# Building an antibody interface around a tyrosine

Let's begin with a tyrosine. It sits on a loop between helices in our target, the iron-binding ferritin-like antioxidant protein from Firehammervirus, and both chains of our antibody Fv gather around it.

Here is the target: MDNLKQLSATCMQIFIKLNGMHYLAKGNQFHRLHEITQEYYEFFQESFDTFNERLVQLNLTPCVNIQEIHDLKNPYILDLQATKLDLDTIASTLINDFKLVDNSVAVLIQEAIKIEDTVTEDILRTFRIRLQKYIWMLESMQS

And the starting design: VH: QVQLQESGPGLVKPSETLSLTCTVSGFSISNSYLHWVRQAPGKGLEWLGVIFFGGETHYNTPFTSRLTISVDTSKNQFSLKLSSVTAADTAVYYCARYDSSQNFHWGQGTLVTVSS VL: EIVLTQSPDFQSVTPKEKVTITCRASQSVLSNLHWYQQKPDQSPKLLIKHVSQLLSGIPSRFSGSGSGTDFTLTINSLEAEDAATYYCQQIQTLPETFGQGTKLEIK

The predicted pose of the binder on its target:
Amino acid sequence: MDNLKQLSATCMQIFIKLNGMHYLAKGNQFHRLHEITQEYYEFFQESFDTFNERLVQLNLTPCVNIQEIHDLKNPYILDLQATKLDLDTIASTLINDFKLVDNSVAVLIQEAIKIEDTVTEDILRTFRIRLQKYIWMLESMQS
Amino acid sequence: QVQLQESGPGLVKPSETLSLTCTVSGFSISNSYLHWVRQAPGKGLEWLGVIFFGGETHYNTPFTSRLTISVDTSKNQFSLKLSSVTAADTAVYYCARYDSSQNFHWGQGTLVTVSS
Amino acid sequence: EIVLTQSPDFQSVTPKEKVTITCRASQSVLSNLHWYQQKPDQSPKLLIKHVSQLLSGIPSRFSGSGSGTDFTLTINSLEAEDAATYYCQQIQTLPETFGQGTKLEIK
Repeated sequence: MDNLKQLSATCMQIFIKLNGMHYLAKGNQFHRLHEITQEYYEFFQESFDTFNERLVQLNLTPCVNIQEIHDLKNPYILDLQATKLDLDTIASTLINDFKLVDNSVAVLIQEAIKIEDTVTEDILRTFRIRLQKYIWMLESMQS
Repeated sequence: QVQLQESGPGLVKPSETLSLTCTVSGFSISNSYLHWVRQAPGKGLEWLGVIFFGGETHYNTPFTSRLTISVDTSKNQFSLKLSSVTAADTAVYYCARYDSSQNFHWGQGTLVTVSS
Repeated sequence: EIVLTQSPDFQSVTPKEKVTITCRASQSVLSNLHWYQQKPDQSPKLLIKHVSQLLSGIPSRFSGSGSGTDFTLTINSLEAEDAATYYCQQIQTLPETFGQGTKLEIK
């Protein structure tokens, strides 16, 4: 379940990125961005807890070391670097990042199925429900 | 259907700059991770670097001082510049697109020969 | 940098036999390991993504397995058209890296 640990690390990575967006967003949509980025970073914080607790339940080590989080994070999910954090930039960035996570969770679900770990499978499917709702909401903001 | 097509000079003189362009059709490059990979004749694949949407680049260590990857979203193109070339840089150069659906799409490749 | 070592470098095989190609990573790449087929004068063709996910249009005789550091590409009943060079690729860590390649020929 090395991939579950990476997912935990990625949740903390995205939590920090969403916090940055929460503080640094600019433009006439700031209030909306401030609210949705908070909703989203709370989800990723909750998910980090959920995945780390599952690792401990499986007698595995949780992802709680800062260097380990940095080493395991998804390399295609960049740190916040925007000088232009308007709605369009934030939405397109988050859509890309969330789709990467969603597709990596799909792979992890197949791993859980293979070893008959139905509890991890359920946890991952529940995470995908919220994540896919957020992707849909973000895509709807751009159209 | 995503299509990528490399273009540029097939012959480059030593010490000059190799310059290639990749034109992407069927998809906007604004949401893509855009790679260059090369293959010397009779050799394996060598990853050169990637440019992320938003402009950040990551280069393979041997190329950090010589390689520039850039994007032109208005033309749906991205490019490679490799400075100070030698015969060792003779290769087929491929552009490739990776996206959040975790798919790689490759161009056809273009041979670049470095020769006097 | 993560080094990928394939085995064997070269194999001459009889049609309809089972072929196994291995890829070993110098450190864990989790499940972020892809397999490519490259025929002469062609670009690499993605066969399998994330260890075991066959791309659409790839024959079911191809399969992949493994995790972490040890990975296998299997061709269950080799066909003449499968003569090619096969590469593994890791995308867990930048710089991305490829194995050195395994060339399959038909006897």

H: and L: mark the antibody's heavy and light chains; unprefixed residues belong to the target. Numbering runs sequentially along each chain. Our tyrosine is Tyr76, initially surrounded by H:Tyr33, H:Phe52, H:Tyr98 and L:Ile91 and hydrogen-bonded to H:His35 and L:Glu96.

Every structure here, and every verdict on whether binding rises, falls or holds, comes from computation rather than measurement. We compare each variant with the reference, the best design so far.

## 1. H:E56R and H:Y98F

H:E56R in CDR-H2, with H:Y98F in CDR-H3, scores above the start and becomes our reference. Arginine keeps glutamate's contacts with Leu78 and Gln81 and adds a hydrogen bond to the Asp79 backbone. Phenylalanine still meets Tyr76, without a hydroxyl. Positive charge may suit the neighborhood of Asp79, but we cannot credit either substitution alone.

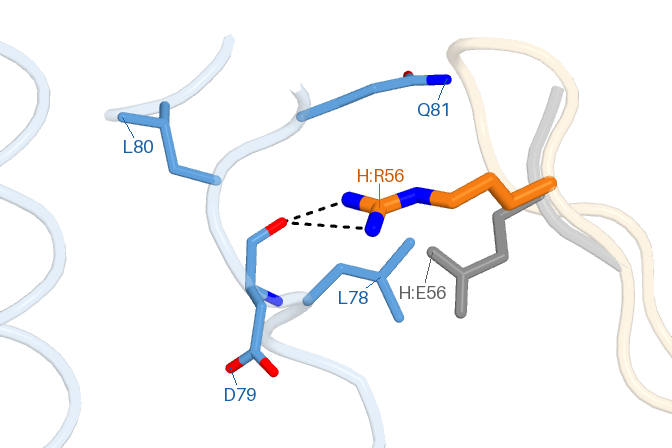
H:E56R beside Leu78, Asp79 and Gln81, with the old side chain gray, the new one orange and target residues blue. Here and below, any dashes link polar atoms that lie close in one sampled model; only those that persist from model to model count as bonds in the text.

## 2. L:N32L

On its own, L:N32L in CDR-L1 scores far below the reference. Asparagine hydrogen-bonds to Gln6, on a target helix, whereas leucine only grazes it. Leucine is similar in size but has no polar group, so the missing bond is the likely cost.

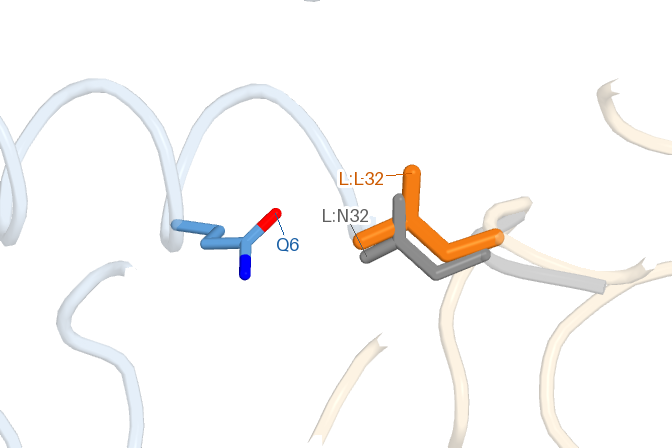
L:N32L next to Gln6.

## 3. H:Y33F, L:S31N and L:N32Y

Combine H:Y33F, L:S31N and L:N32Y, in the first CDR of each chain, and the variant scores far below the reference. Beforehand, H:Tyr33 rests against Tyr76 and Leu100, L:Ser31 hydrogen-bonds to Asn3, and L:Asn32 to Gln6. Afterward, the antibody cannot be placed reliably, leaving no contacts to explain the drop.

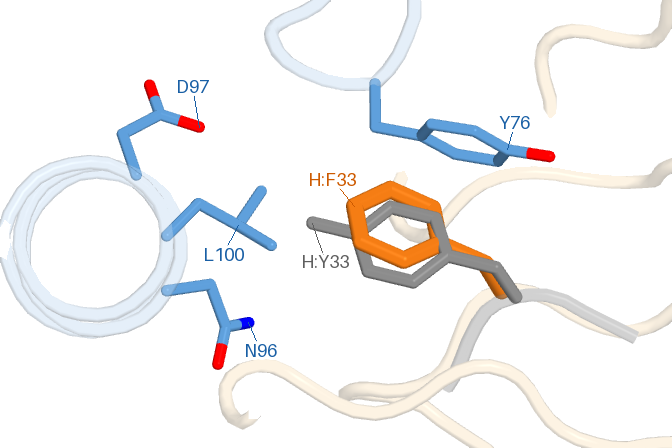
H:Y33F with Tyr76, Asn96, Asp97 and Leu100.

## 4. H:R56Q and L:N32Y

The pair H:R56Q and L:N32Y scores below the reference. Glutamine stays against Leu78 and hydrogen-bonds to Gln81, but gives up the Asp79 backbone. The new tyrosine bonds to both Gln6 and Ser104. Notice that gaining a partner need not improve a design; losing arginine's charge or accommodating a bulky ring may outweigh it.

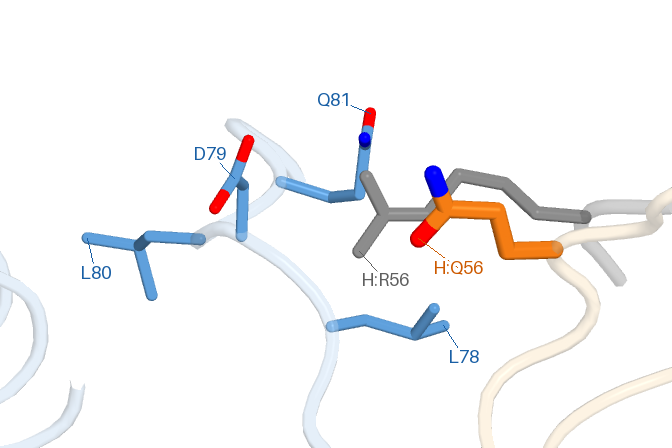
H:R56Q along the loop from Leu78 to Gln81.

## 5. L:E96G

With just L:E96G, in CDR-L3, the design scores far below the reference. Glutamate accepts a hydrogen bond from Tyr76; glycine has no side chain to offer, and no dependable pose emerges. That bond probably helps anchor the antibody, although glycine may also loosen the loop.

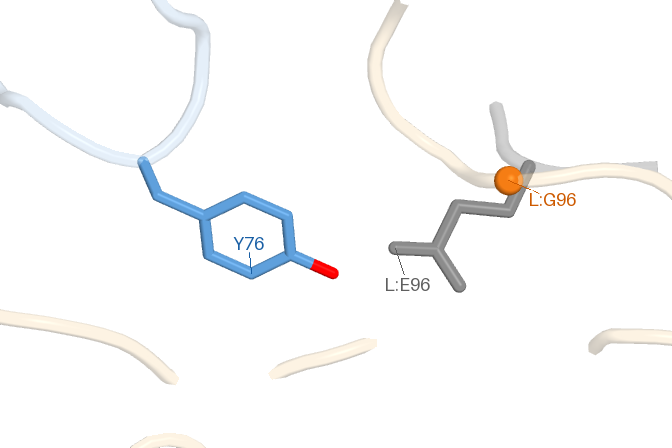
L:E96G near Tyr76, with the variant laid onto the reference's pose.

## 6. H:Y33F, H:F98Y and L:N32Y

Next come H:Y33F, H:F98Y and L:N32Y, which together score below the reference. Both heavy-chain rings keep their partners, Tyr76 and Leu100 for H:Phe33 and Tyr76 for H:Tyr98, while L:Tyr32 bonds to Ser104 as well as Gln6. These contacts don't explain the decline. L:N32Y recurs in losing variants, but always in company.

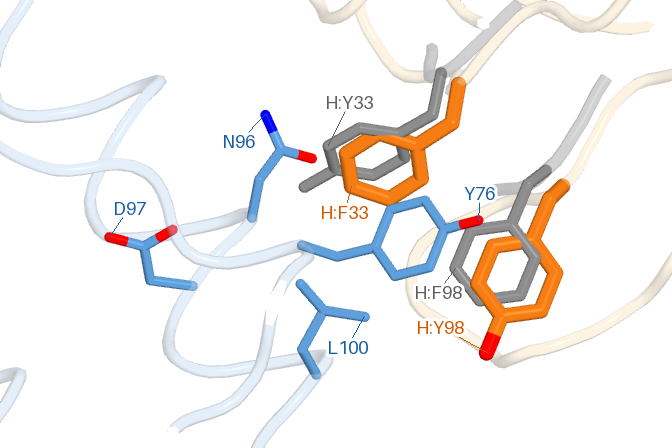
H:Y33F and H:F98Y with Tyr76, Asn96 and Leu100.

## 7. H:F53L, H:R56S and L:E96Q

A variant carrying H:F53L, H:R56S and L:E96Q scores below the reference. It also binds in a different modelled pose. H:Phe53 brushes Thr93 and Asn96, whereas its replacement brushes Gln6. H:Ser56 has no lasting contact where arginine holds the loop, and L:Gln96 only skims Tyr76, without glutamate's hydrogen bond. Weakening these attachments together may let the antibody shift.

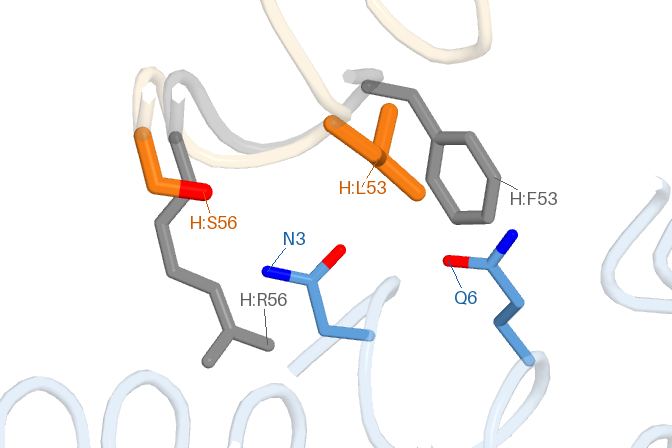
H:R56S and H:F53L with Asn3 and Gln6, the old binder laid onto the new pose.

## 8. H:Q102Y, L:N32R and L:S52Y

Together, H:Q102Y, L:N32R and L:S52Y score above the reference, and we carry all three forward. In CDR-H3, H:Tyr102 preserves glutamine's contacts with Leu100 and Asn103, including the bond to the Leu100 backbone, and trades a hydrogen bond with Ser104 for one with Asn74. L:Arg32 maintains the bond to Gln6. In CDR-L2, L:Tyr52 leans against Lys114, replacing serine's hydrogen bond. Bridging helix and loop through H:Tyr102 plausibly helps, though the gain belongs to the group.

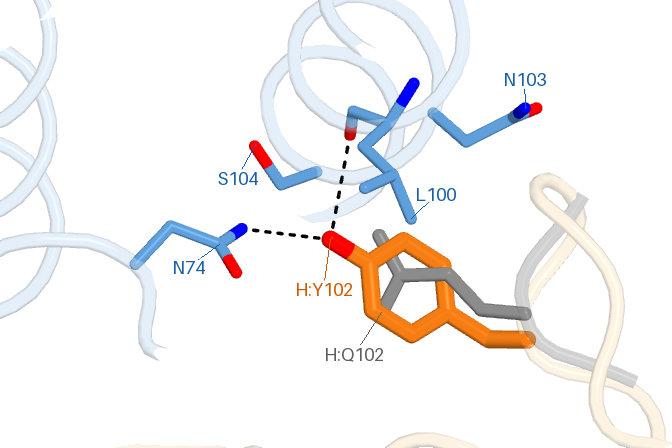
H:Q102Y among Asn74, Leu100, Asn103 and Ser104.

## 9. H:Y102H and L:H50V

Against this new reference, H:Y102H with L:H50V scores far below. H:His102 retains Asn103 but lets go of Asn74 and Leu100, while L:Val50 touches Val107 as its predecessor does. Elsewhere, H:Arg56 loses its bond to Asp79. The broken bridge is a reasonable suspect, but valine may contribute too.

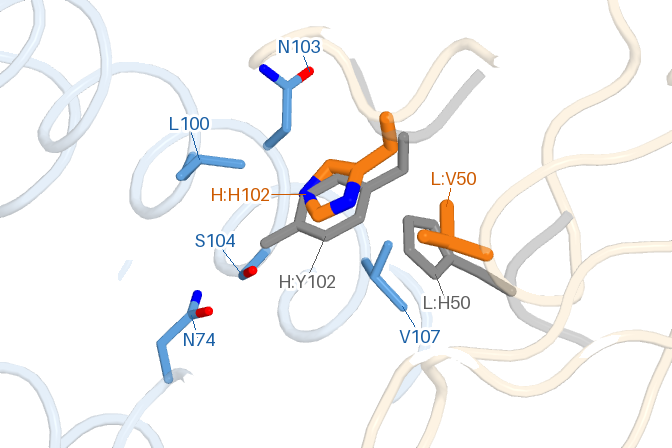
H:Y102H and L:H50V with Asn74, Leu100, Asn103 and Val107.

## 10. H:Y102S

Now take H:Y102S alone: it scores far below the reference. Serine hydrogen-bonds to Asn103 but abandons Asn74 and Leu100. This time the position is isolated, and a hydroxyl is evidently insufficient. Tyrosine's ring probably supplies both the surface to cover the helix and the length to reach the loop.

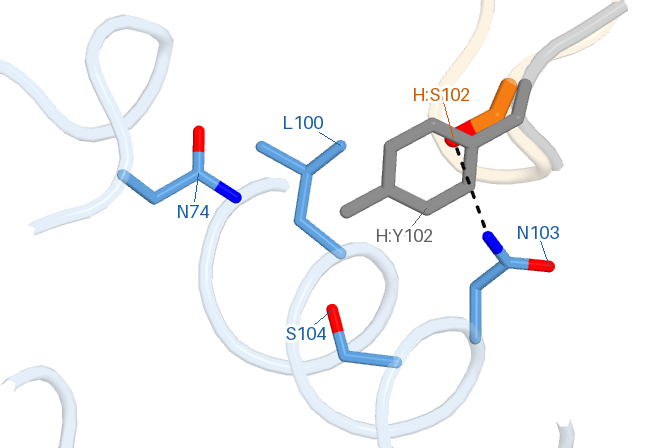
H:Y102S with Asn74, Leu100, Asn103 and Ser104.

## 11. H:F52L, H:S101G and L:I91L

The combination of H:F52L, H:S101G and L:I91L scores about level with the reference, which stays. H:Leu52 keeps Leu78 but loses Tyr76, H:Gly101 grazes Asn103 just as serine does, and L:Leu91 remains against Tyr76. Meanwhile, H:Tyr33 leaves Leu100 and gains hydrogen bonds to Asn96 and the Tyr76 backbone, perhaps compensating for the lost ring.

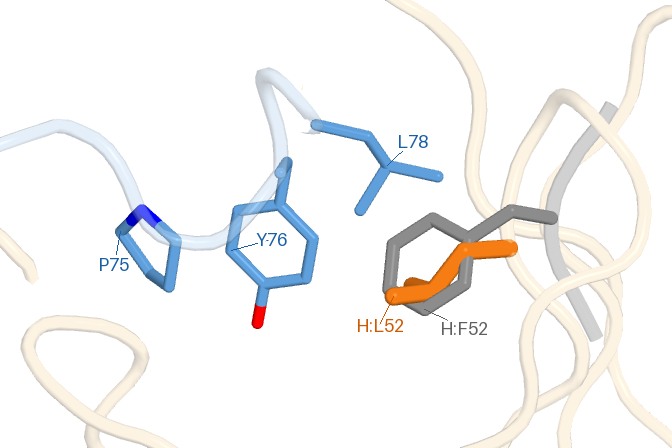
H:F52L beside Pro75, Tyr76 and Leu78.

## 12. H:Y102H, L:R32N and L:L94F

With H:Y102H, L:R32N and L:L94F, we again score roughly even, and keep the reference. Histidine loses Asn74 but here holds the Leu100 backbone. Asparagine preserves the Gln6 bond, and phenylalanine takes over leucine's contacts with Pro75 and Tyr76. H:His35 also gains a bond to Tyr76, so this tie could conceal opposing effects.

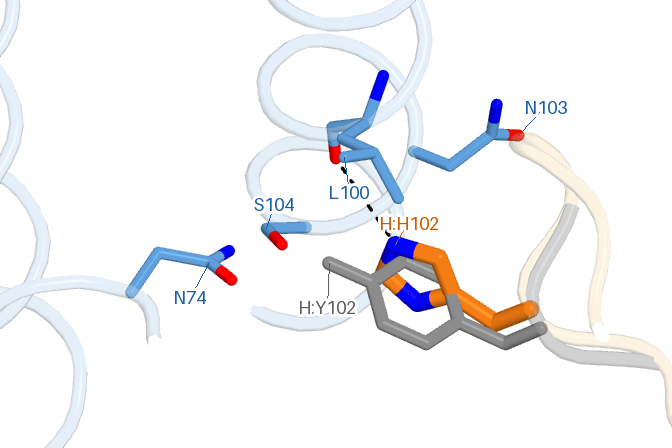
H:Y102H near Asn74, Leu100, Asn103 and Ser104.

## 13. H:F98V

The single substitution H:F98V scores below the reference. Valine still touches Tyr76, but L:Leu94 and L:Glu96 no longer nestle against it, even as H:His35 gains a hydrogen bond. A small, branched side chain probably supports the enclosure around Tyr76 less well than phenylalanine's broad ring.

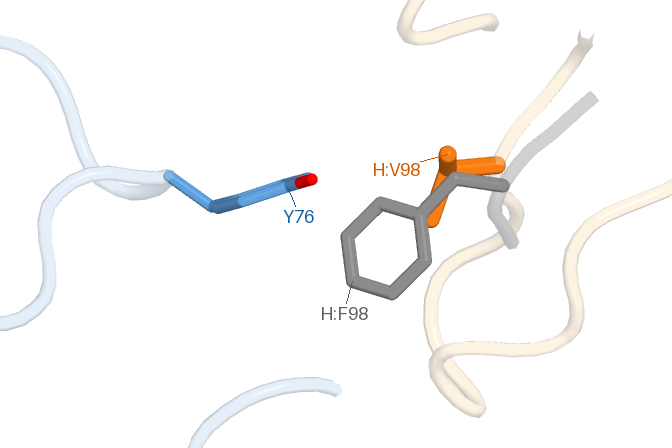
H:F98V next to Tyr76.

## 14. H:R56D, H:Y102H and L:R32N

Put H:R56D, H:Y102H and L:R32N together, and the design scores far below the reference. Aspartate keeps Leu78 but loses Asp79 and Gln81, histidine loses Asn74, and asparagine scarcely reaches Gln6. Repulsion between H:Asp56 and Asp79 is plausible. However, variant 12, which shares the other two substitutions, also carries L:L94F, so that comparison doesn't isolate aspartate.

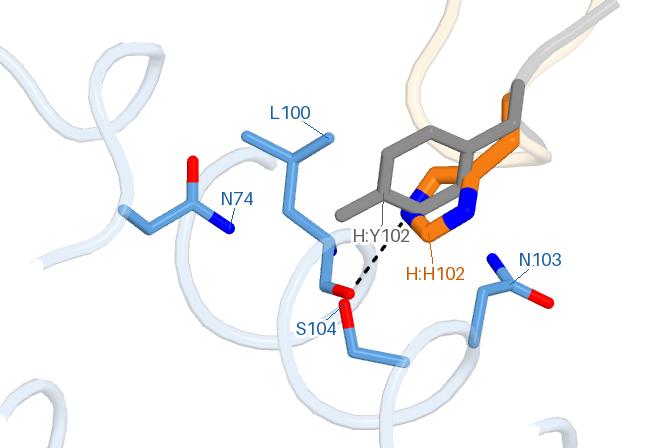
H:Y102H alongside Asn74, Leu100, Asn103 and Ser104.

## 15. H:F98Y, H:S100Y and L:H50L

Here H:F98Y, H:S100Y and L:H50L score far below the reference. Originally, H:Phe98 meets Tyr76, L:His50 meets Val107, and H:Ser100 tucks against Lys99 and Leu100 while its backbone bonds to Asn103. The variant yields no trustworthy pose. Replacing that small serine with tyrosine might crowd the helix, but this remains conjecture.

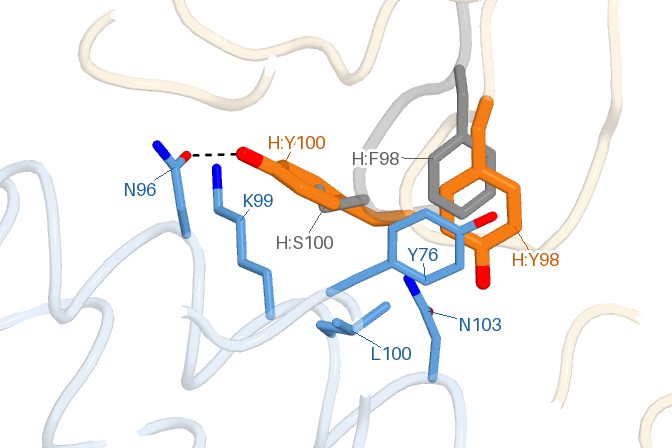
H:S100Y and H:F98Y with Tyr76, Lys99, Leu100 and Asn103.

## 16. L:L94F

By itself, L:L94F in CDR-L3 scores above the reference and is carried forward. Like leucine, phenylalanine lies against Pro75 and Tyr76, but its flat face may fit those rings better. Nearby contacts rearrange: H:His35 gains a hydrogen bond to Tyr76, while H:Tyr33 loses Leu100. This suggests that, in variant 12, the accompanying substitutions cancel a benefit from phenylalanine.

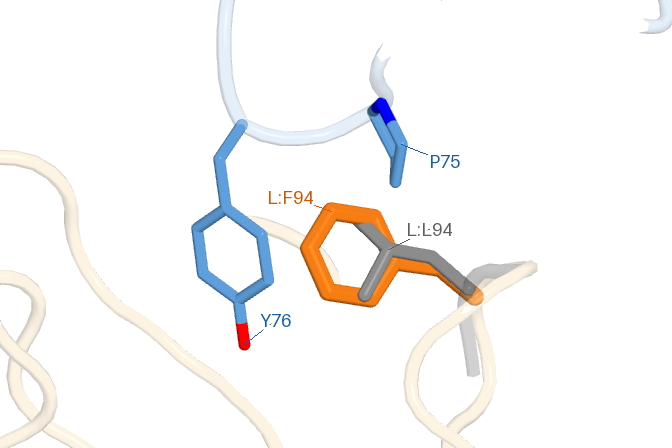
L:L94F beside Pro75 and Tyr76.

## 17. H:Y33L, L:H50Q and L:F94Y

The variant with H:Y33L, L:H50Q and L:F94Y scores far below our updated reference. The original residues contact Tyr76, Val107 and the Pro75–Tyr76 pair, respectively; their replacements give no reliable complex. Removing one ring beside Tyr76 and adding a hydroxyl to another may disturb its enclosure, but we cannot apportion the loss.

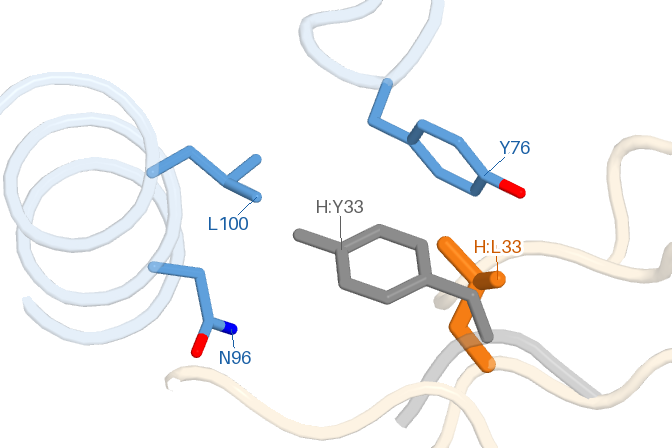
H:Y33L with Tyr76, Asn96 and Leu100, the variant laid onto the reference's pose.

## What this target wants

Our best design is variant 16, which scores far above the start and has a confidently predicted interface. It carries H:E56R, H:Y98F, H:Q102Y, L:N32R, L:S52Y and L:L94F.

Its sequence is: VH: QVQLQESGPGLVKPSETLSLTCTVSGFSISNSYLHWVRQAPGKGLEWLGVIFFGGRTHYNTPFTSRLTISVDTSKNQFSLKLSSVTAADTAVYYCARFDSSYNFHWGQGTLVTVSS VL: EIVLTQSPDFQSVTPKEKVTITCRASQSVLSRLHWYQQKPDQSPKLLIKHVYQLLSGIPSRFSGSGSGTDFTLTINSLEAEDAATYYCQQIQTFPETFGQGTKLEIK

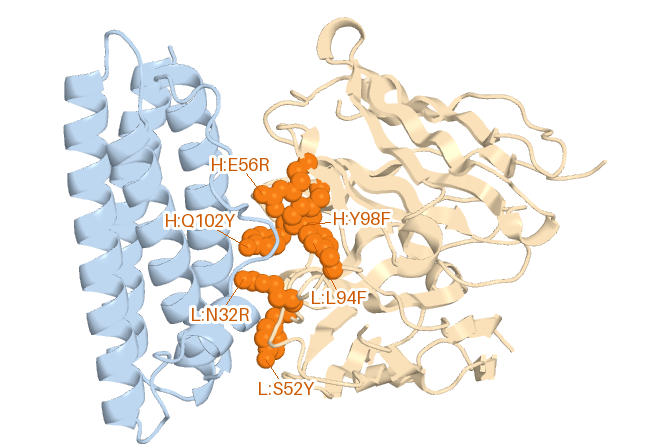
The whole final complex, with the target pale blue, the binder pale orange and side chains that differ from the start as orange spheres.

Above all, the predictions favor enclosing Tyr76 with rings while giving it polar partners. Single substitutions support H:Phe98 over valine, L:Phe94 over leucine and L:Glu96 over glycine. H:Tyr33, H:His35 and H:Phe52 complete the enclosure, although leucine is tolerated at H:52 in one combination.

Along the helices, they favor H:Tyr102, reaching from Leu100 and Asn103 to the loop's Asn74, and a hydrogen-bonding partner for Gln6 at L:32, such as arginine or asparagine. Evidence for H:Arg56 and L:Tyr52 comes only from combinations, and in the final model they simply rest against Leu78 and Glu111, respectively.

For predicted binding, avoid leucine facing Gln6 and small side chains at H:98, H:102 or L:96. More tentatively, avoid an acid at H:56, bulk at H:100 and tyrosine at L:32.